Q: The target is UPF0292 protein LAKADJCE_00316, from Methanosarcinales.

Target sequence: MDKEKRLERVKELIKELGVSSLDGAVVVVEGRRDEHTLRKLGITGRIVFATYDPVFSFSEKLSQMNSEIIILTDWDRAGEKLAKKLMQHLLSFGVVPNMRFHRLLSSLVRKDIKDVEGLDSYIGRLQYNIQLSANRQYRKNYTFQ

Starting binder: MKFTKEEIKELIKELREKLGAVDDEYWPDDDLDVLFFEDENGKEVVIAFDKDGRLIGSTKEAAEIAAEVLKKRLK

Structure prediction before any mutation:
């Protein structure tokens, strides 16, 4: 997948996340820096912070919210383990969390960033690199070499 | 509700065929296998098994297909 398609895909997923948030979905992140980044990206609905201890009680609380639950922990080893633990507990309470954004964003960005906090700067850097490549190709096409 | 490894393989085939899966992925773990699919409307379809093959959670559509796979055992 080239850089332009990857950027487009990431922006589309963030837009879809924003729609789900406006529709009342609760987004679960690890901390305040992740929340800050999502707010900068236009996510306006409820964001809650995952805790490792006690994950069971936190998951039970989530299951009682009567809202779609979107898990968006980081993509490092600890974040993946937390996502799986949250998934396991929520399933035991009869709730299937939405893992789509975690899975799809991981596949697009995990080689370059490991956390949700990094999304905003990643998008900016990807846009800049695309602009640089376009400028180089344009100059080649119009030189007499 | 316990599935053999062969039944889980058949279930994966059925899910791919019936959902027209565009994006499927699996999250293996020592204690948990989770399979993700996307239906024709872009809605997430999920099914999860523990290490013993016990179905521990699923979306409704996946549960229906899983039940059909198990019915073949009863003939």
């Amino acid at each position: 997948m080239d850089k332009e398609k990857r950027l487009e895909r990431v922006k589309e997923l963030i837009k879809e996340l924003g729609v789900s948030s406006l529709d009342g979905a609760v987004v679960v992140v690890e901390g305040r820096r992740d929340e800050h980044t999502l707010r900068k990206l236009g996510i306006t609905g409820r964001i809650v912070f995952a805790t490792y201890d006690p994950v069971f009680s936190f998951s039970e609380k989530l299951s009682q919210m009567n809202s779609e639950i979107i898990i968006l922990t980081d993509w490092d080893r600890a974040g993946e383990k937390l996502a799986k633990k949250l998934m396991q507990h929520l399933l035991s309470f009869g709730v299937v969390p939405n893992m789509r954004f975690h899975r799809l964003l991981s596949s697009l960005v995990r080689k370059d960033i490991k956390d949700v906090e990094g999304l905003d700067s990643y998008i900016g850097r990807l846009q800049y690199n695309i602009q640089l490549s376009a400028n180089r190709q344009y100059r080649k096409n119009y030189t007499f070499q | 509700m316990k599935f053999t490894k062969e039944e889980i393989k058949e279930l994966i085939k059925e899910l791919r065929e019936k959902l027209g899966a565009v994006d499927d992925e699996y999250w293996p773990d020592d204690d948990l296998d989770v399979l993700f699919f996307e239906d024709e409307n872009g809605k997430e379809v999920v099914i999860a098994f523990d290490k013993d093959g016990r179905l521990i959670g699923s979306t409704k559509e996946a549960a229906e297909i899983a039940a059909e796979v198990l019915k073949k055992r009863l003939k």

A: Every structure and binding outcome here is computed rather than measured.

Q: Would F36R with E44L be a step backward for this binder?

A: Yes, predicted binding worsens. The changes put a charge on strand 2 and remove one from strand 3. Neither design has a reliable placement on the target, so contacts cannot explain the result. The start remains the reference.

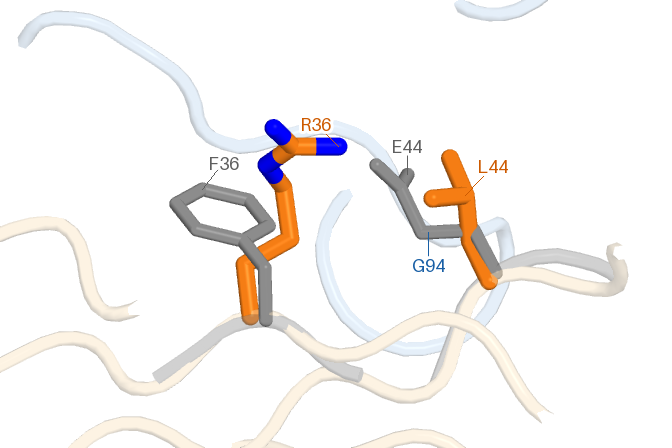
E44L and F36R near target Gly94, with the old binder laid onto the new pose, old side chains gray, new ones orange and target residues blue. The close-ups each come from a single predicted structure, whose polar contacts are dashed; only those that persist from model to model count as bonds in the text.

Q: In the model, do E25L and L32V tighten or loosen the complex?

A: They loosen it. Strand 1 loses an acid and loop residue 32 shrinks, but the binding mode is uncertain before and after, leaving the cause unclear.

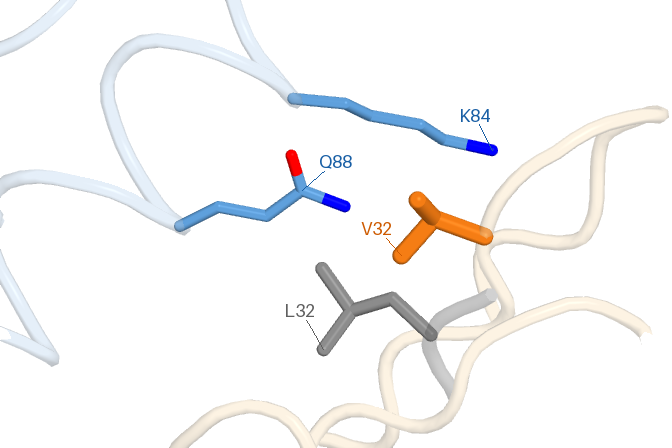
L32V with target Lys84 and Gln88.

Q: Does L32F give better predicted affinity than the reference has?

A: Yes, better affinity. The binder now has a well-defined pose, with Phe32 against the target's helical Lys84 and Gln88. The broad ring probably covers their side-chain carbons better than leucine can. This design becomes the reference.

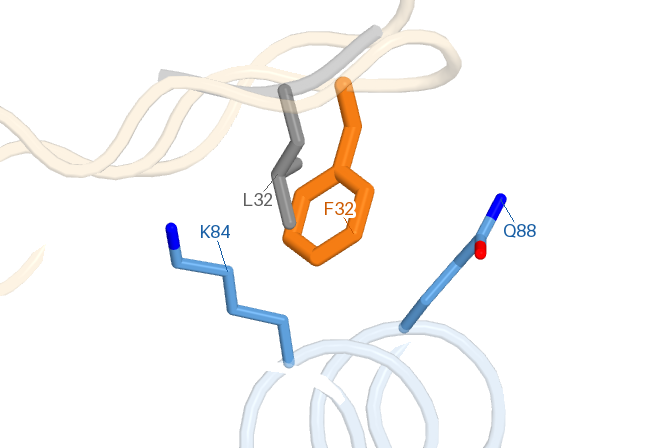
L32F with target Lys84 and Gln88.

Q: Weaker or stronger: the binder with F36L and S58N?

A: Much weaker, by prediction. In the reference, Phe36 rests against target Met87, Met99 and Arg103, while loop residue Ser58 grazes target Val96. The variant has no dependable pose. Methionine and arginine both pair well with aromatic rings, so losing the ring is a plausible cause, though S58N may contribute.

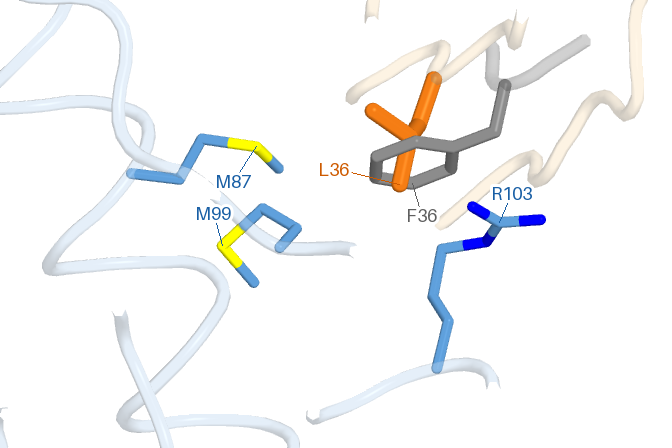
F36L with target Met87, Met99 and Arg103.

Q: Would P28L, V34A and E44K set the binder back?

A: Yes, predicted binding worsens sharply. The backbone of Pro28, on strand 1, hydrogen-bonds to target Lys84, and Val34, on strand 2, meets target Met87. Glu44 lies against target Arg100 and forms a salt bridge with Arg103. Lysine there would face like charges, which may help explain why the pose becomes uncertain.

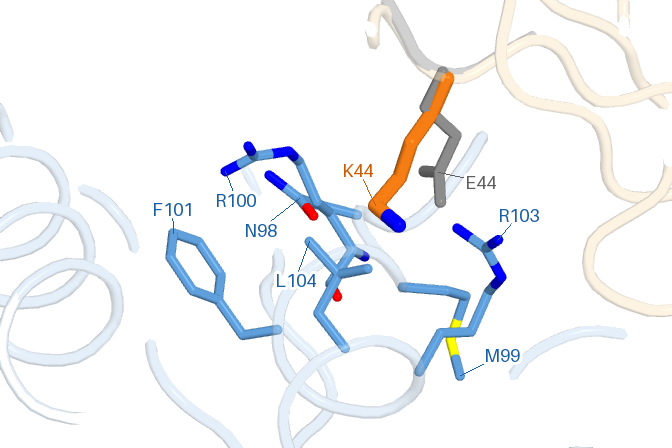
E44K laid onto the earlier pose, with target residues including Arg100 and Arg103.

Q: Do D31N, E44M and F49V tighten or loosen the modelled complex?

A: They loosen it greatly, leaving no clear pose. Loop residue Asp31 only brushes target Gln88, and Phe49, on strand 3, makes no lasting target contact. Methionine cannot keep Glu44's salt bridge, though shrinking Phe49 could also disturb the fold.

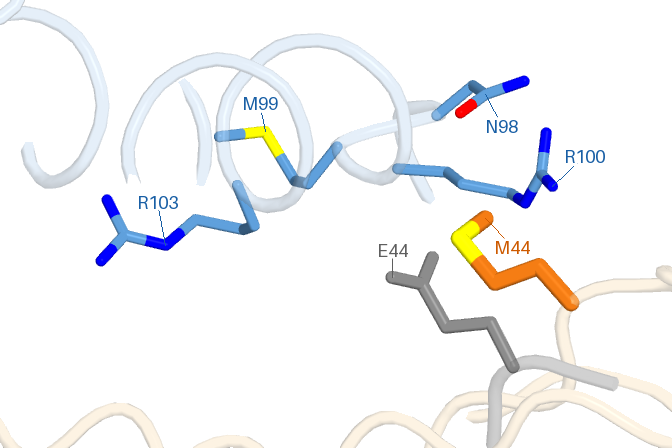
E44M with target Asn98, Met99, Arg100 and Arg103.

Q: Does E44M with T59Y improve on the reference's predicted affinity?

A: No, affinity is far poorer and the placement unreliable. Loop residue Thr59 just reaches target Val96, and tyrosine adds bulk there. Losing Glu44's charge is common to this step and the previous one, making it the likelier cause.

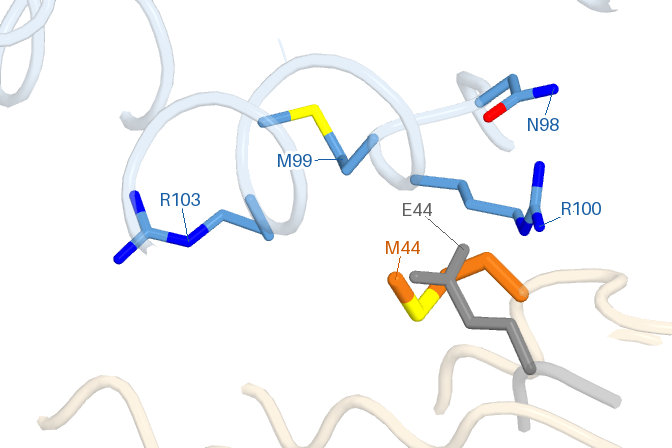
E44M with target Asn98, Met99, Arg100 and Arg103.

Q: Weaker or stronger with E25D?

A: Weaker in the model, with no settled pose. Glu25, on strand 1, forms a salt bridge with target Arg103. Aspartate keeps the charge but is one carbon shorter, so reach appears to matter.

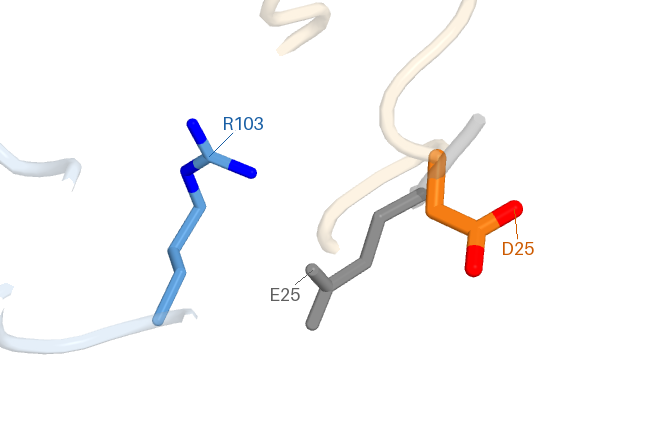
E25D with target Arg103.

Q: Would D31A with G57T be a step backward?

A: Yes, a large one in predicted binding, and the pose is lost. Asp31 skims target Gln88, and Gly57, on strand 4, skims target Leu91. Such faint contacts explain little, though threonine might not fit where glycine sits.

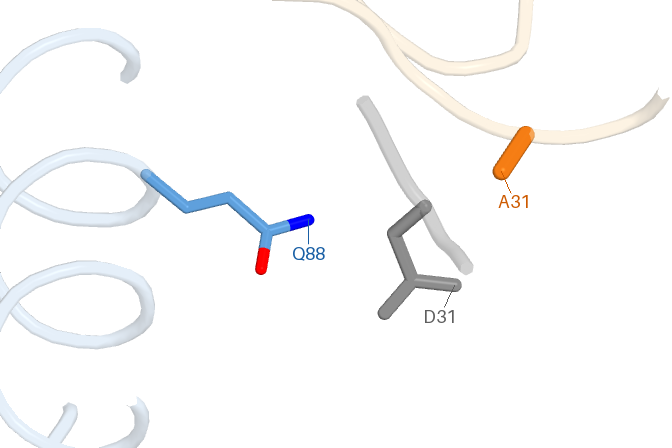
D31A laid onto the earlier pose, with target Gln88.

Q: In the model, do E44D and I56M tighten or loosen the complex?

A: They loosen it, and its arrangement becomes uncertain. Ile56, on strand 4, has only a glancing contact with target Leu91. Aspartate at 44 may fall short of target Arg103, but the two effects cannot be separated.

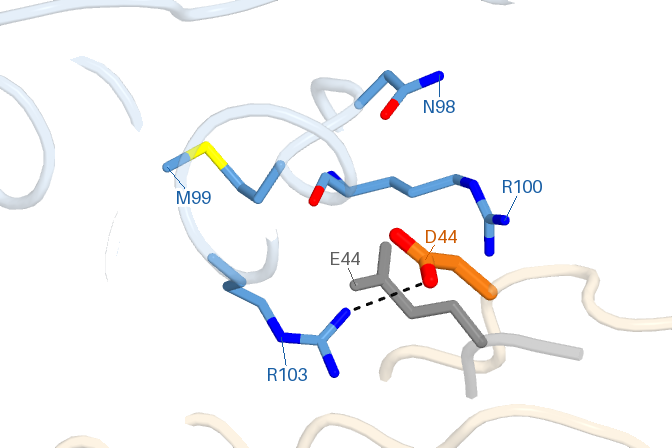
E44D with target Asn98, Met99, Arg100 and Arg103.

Q: Do F36D and V46M give better predicted affinity than the reference has?

A: No, poorer affinity, without a trustworthy pose. Aspartate replaces Phe36's ring with a charge beside the target's methionines, probably a costly place to shed water. Val46, on strand 3, grazes target Met87, and a longer side chain could crowd it.

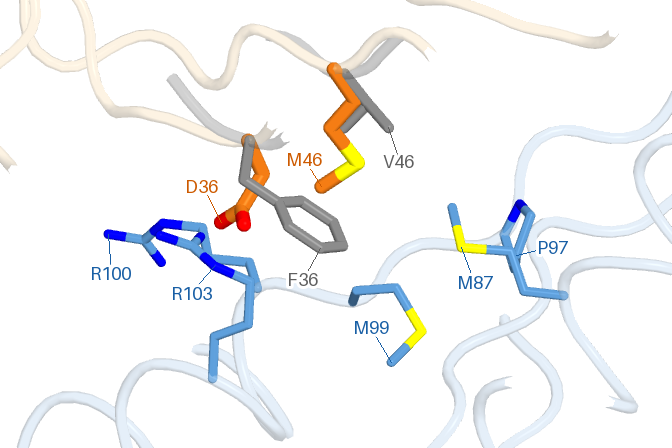
V46M and F36D laid onto the earlier pose, with target residues including Met87, Met99 and Arg103.

Q: Weaker or stronger with F36L and E44W?

A: Predicted to be weaker, with no firm placement. Both Phe36 and Glu44 contact target Arg103. A new ring at 44 apparently cannot make up for losing the ring at 36 and the salt bridge.

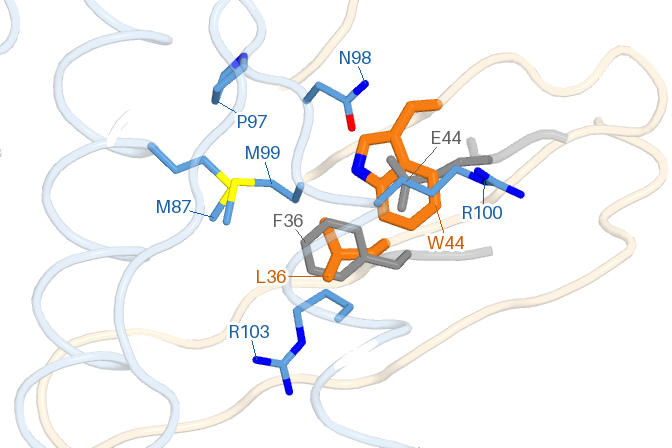
E44W and F36L with target residues including Met87, Met99, Arg100 and Arg103.

Q: Would D31N, V46A and I56H set the binder back?

A: No, they bring a large predicted gain. Asn31 hydrogen-bonds to and lies against target Gln88, which Asp31 only brushed. His56 turns a faint contact with target Leu91 into packing and a hydrogen bond to its backbone. Ala46 grazes target Val96, whereas Val46 grazed Met87.

The pose shifts too. Binder Trp27 and Pro28 let go of target Lys84, binder Asp29 forms a salt bridge with it, and binder Asp50 settles against Leu91. The new hydrogen bonds probably help, but no change earns the credit alone, and D31N also featured in a much weaker variant. All three enter the reference.

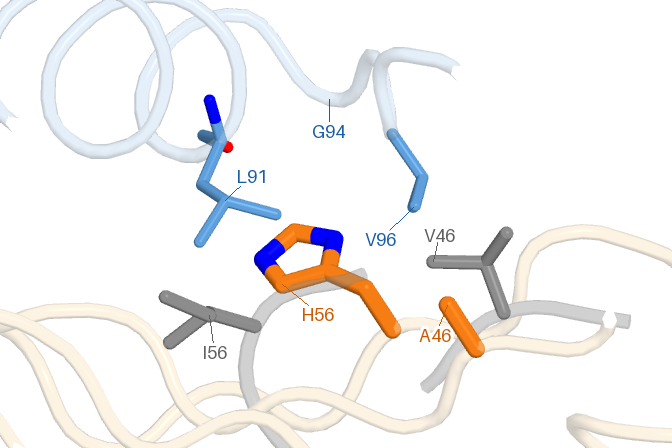
I56H and V46A with target Leu91, Gly94 and Val96, the old binder laid onto the new pose.

Q: Do G57F and L70V tighten or loosen the modelled complex?

A: They loosen it greatly, leaving the pose undefined. Gly57 now sits just within reach of target Val96, perhaps with no room for a ring. Leu70, in helix 2, has no persistent target contact but might support the fold.

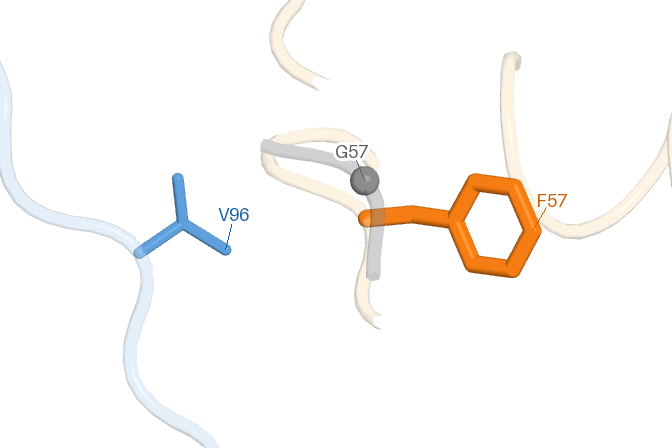
G57F with target Val96.

Q: Does E25D with V69L raise predicted affinity above the reference's?

A: No, it falls far below, with no reliable pose. Val69, in helix 2, makes no regular target contact. Glu25 still pairs with target Arg103, and shortening it already hurt on its own.

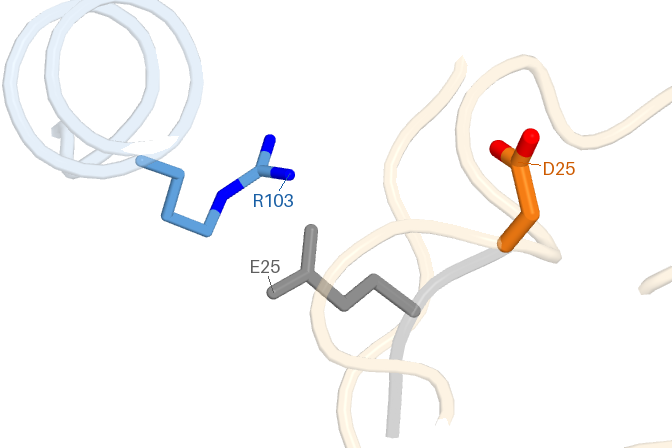
E25D laid onto the earlier pose, with target Arg103.

Q: Weaker or stronger with F32W and E38M?

A: Much weaker in the prediction, and the placement is doubtful. Phe32 now nestles among target Lys84, Met87, Gln88 and Leu91, where tryptophan may be too large. Methionine also gives up the salt bridge from Glu38, on strand 2, to target Arg100.

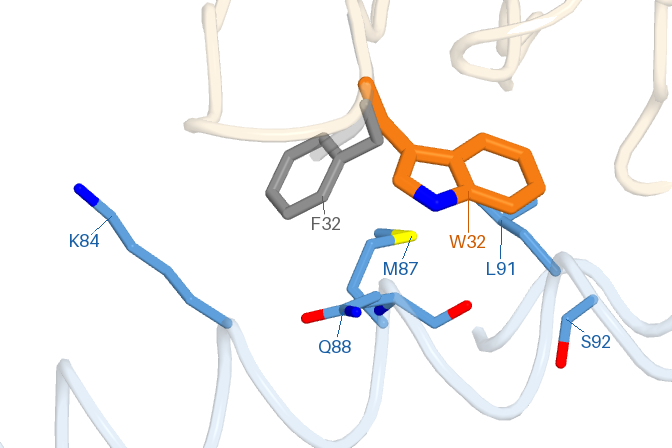
F32W laid onto the earlier pose, with target residues including Lys84, Met87, Gln88 and Leu91.

Q: Would L15A with E38D be a step backward?

A: No, a step forward in predicted binding. Residue 15, in helix 1, has no steady target contact either way. Glu38 paired with target Arg100, while Asp38 pairs with both Arg100 and Arg103, and binder Glu25 gains packing against Arg103. The shorter acid seems better placed, though L15A could act indirectly. Both changes enter the reference.

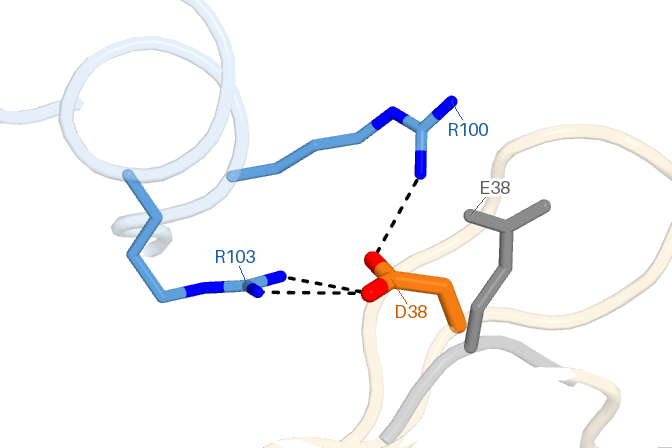
E38D with target Arg100 and Arg103.

Q: In the model, do N31H, F36Y and D50M tighten or loosen the complex?

A: They loosen it greatly, and no convincing pose remains. They alter Asn31 against target Gln88, Phe36 against target Met87, Met99 and Arg103, and Asp50, on strand 3, against target Leu91. Tyrosine's hydroxyl may suit the methionines poorly, but any of the three could be responsible.

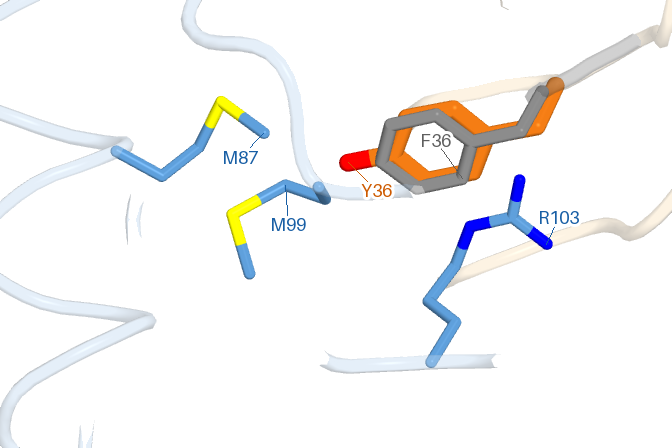
F36Y with target Met87, Met99 and Arg103.

Q: Which design comes out best?

A: The one carrying L15A, D31N, L32F, E38D, V46A and I56H. It has a confidently modelled interface and is predicted to bind far better than the start.

Final binder: MKFTKEEIKELIKEAREKLGAVDDEYWPDDNFDVLFFDDENGKEVAIAFDKDGRLHGSTKEAAEIAAEVLKKRLK

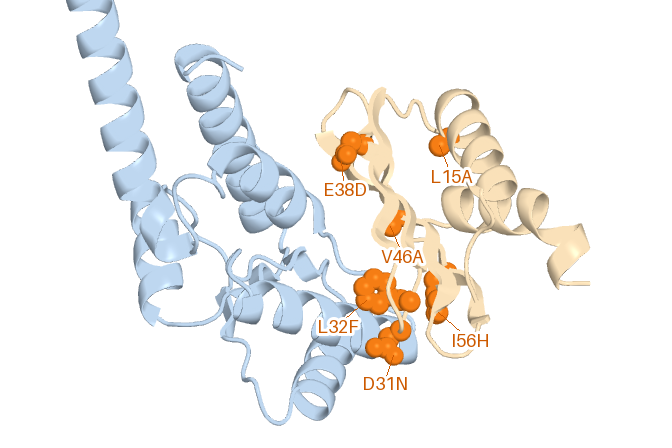
The final complex, target pale blue and binder pale orange, with side chains that differ from the start as orange spheres.

Q: What does this target want from a binder?

A: The predictions favor acids around the target's Arg100 and Arg103: glutamate at binder positions 25 and 44, and aspartate at 38. Glu44 also hydrogen-bonds to the backbone of target Met99 and Arg100, while binder Asp29 pairs with target Lys84.

They also favor aromatic packing, with binder Phe32 on the helix from Lys84 to Leu91, and binder Phe36 and Trp27 against Met99 and Arg103. Around these, binder Asn31 meets Gln88, and binder Ala48, Asp50 and His56 cover Leu91.

They argue against shortening Glu25, removing the charge at 38 or 44, replacing Phe36, enlarging Phe32 or adding a side chain at Gly57. Only L32F and E25D appear alone, so the other preferences are less certain.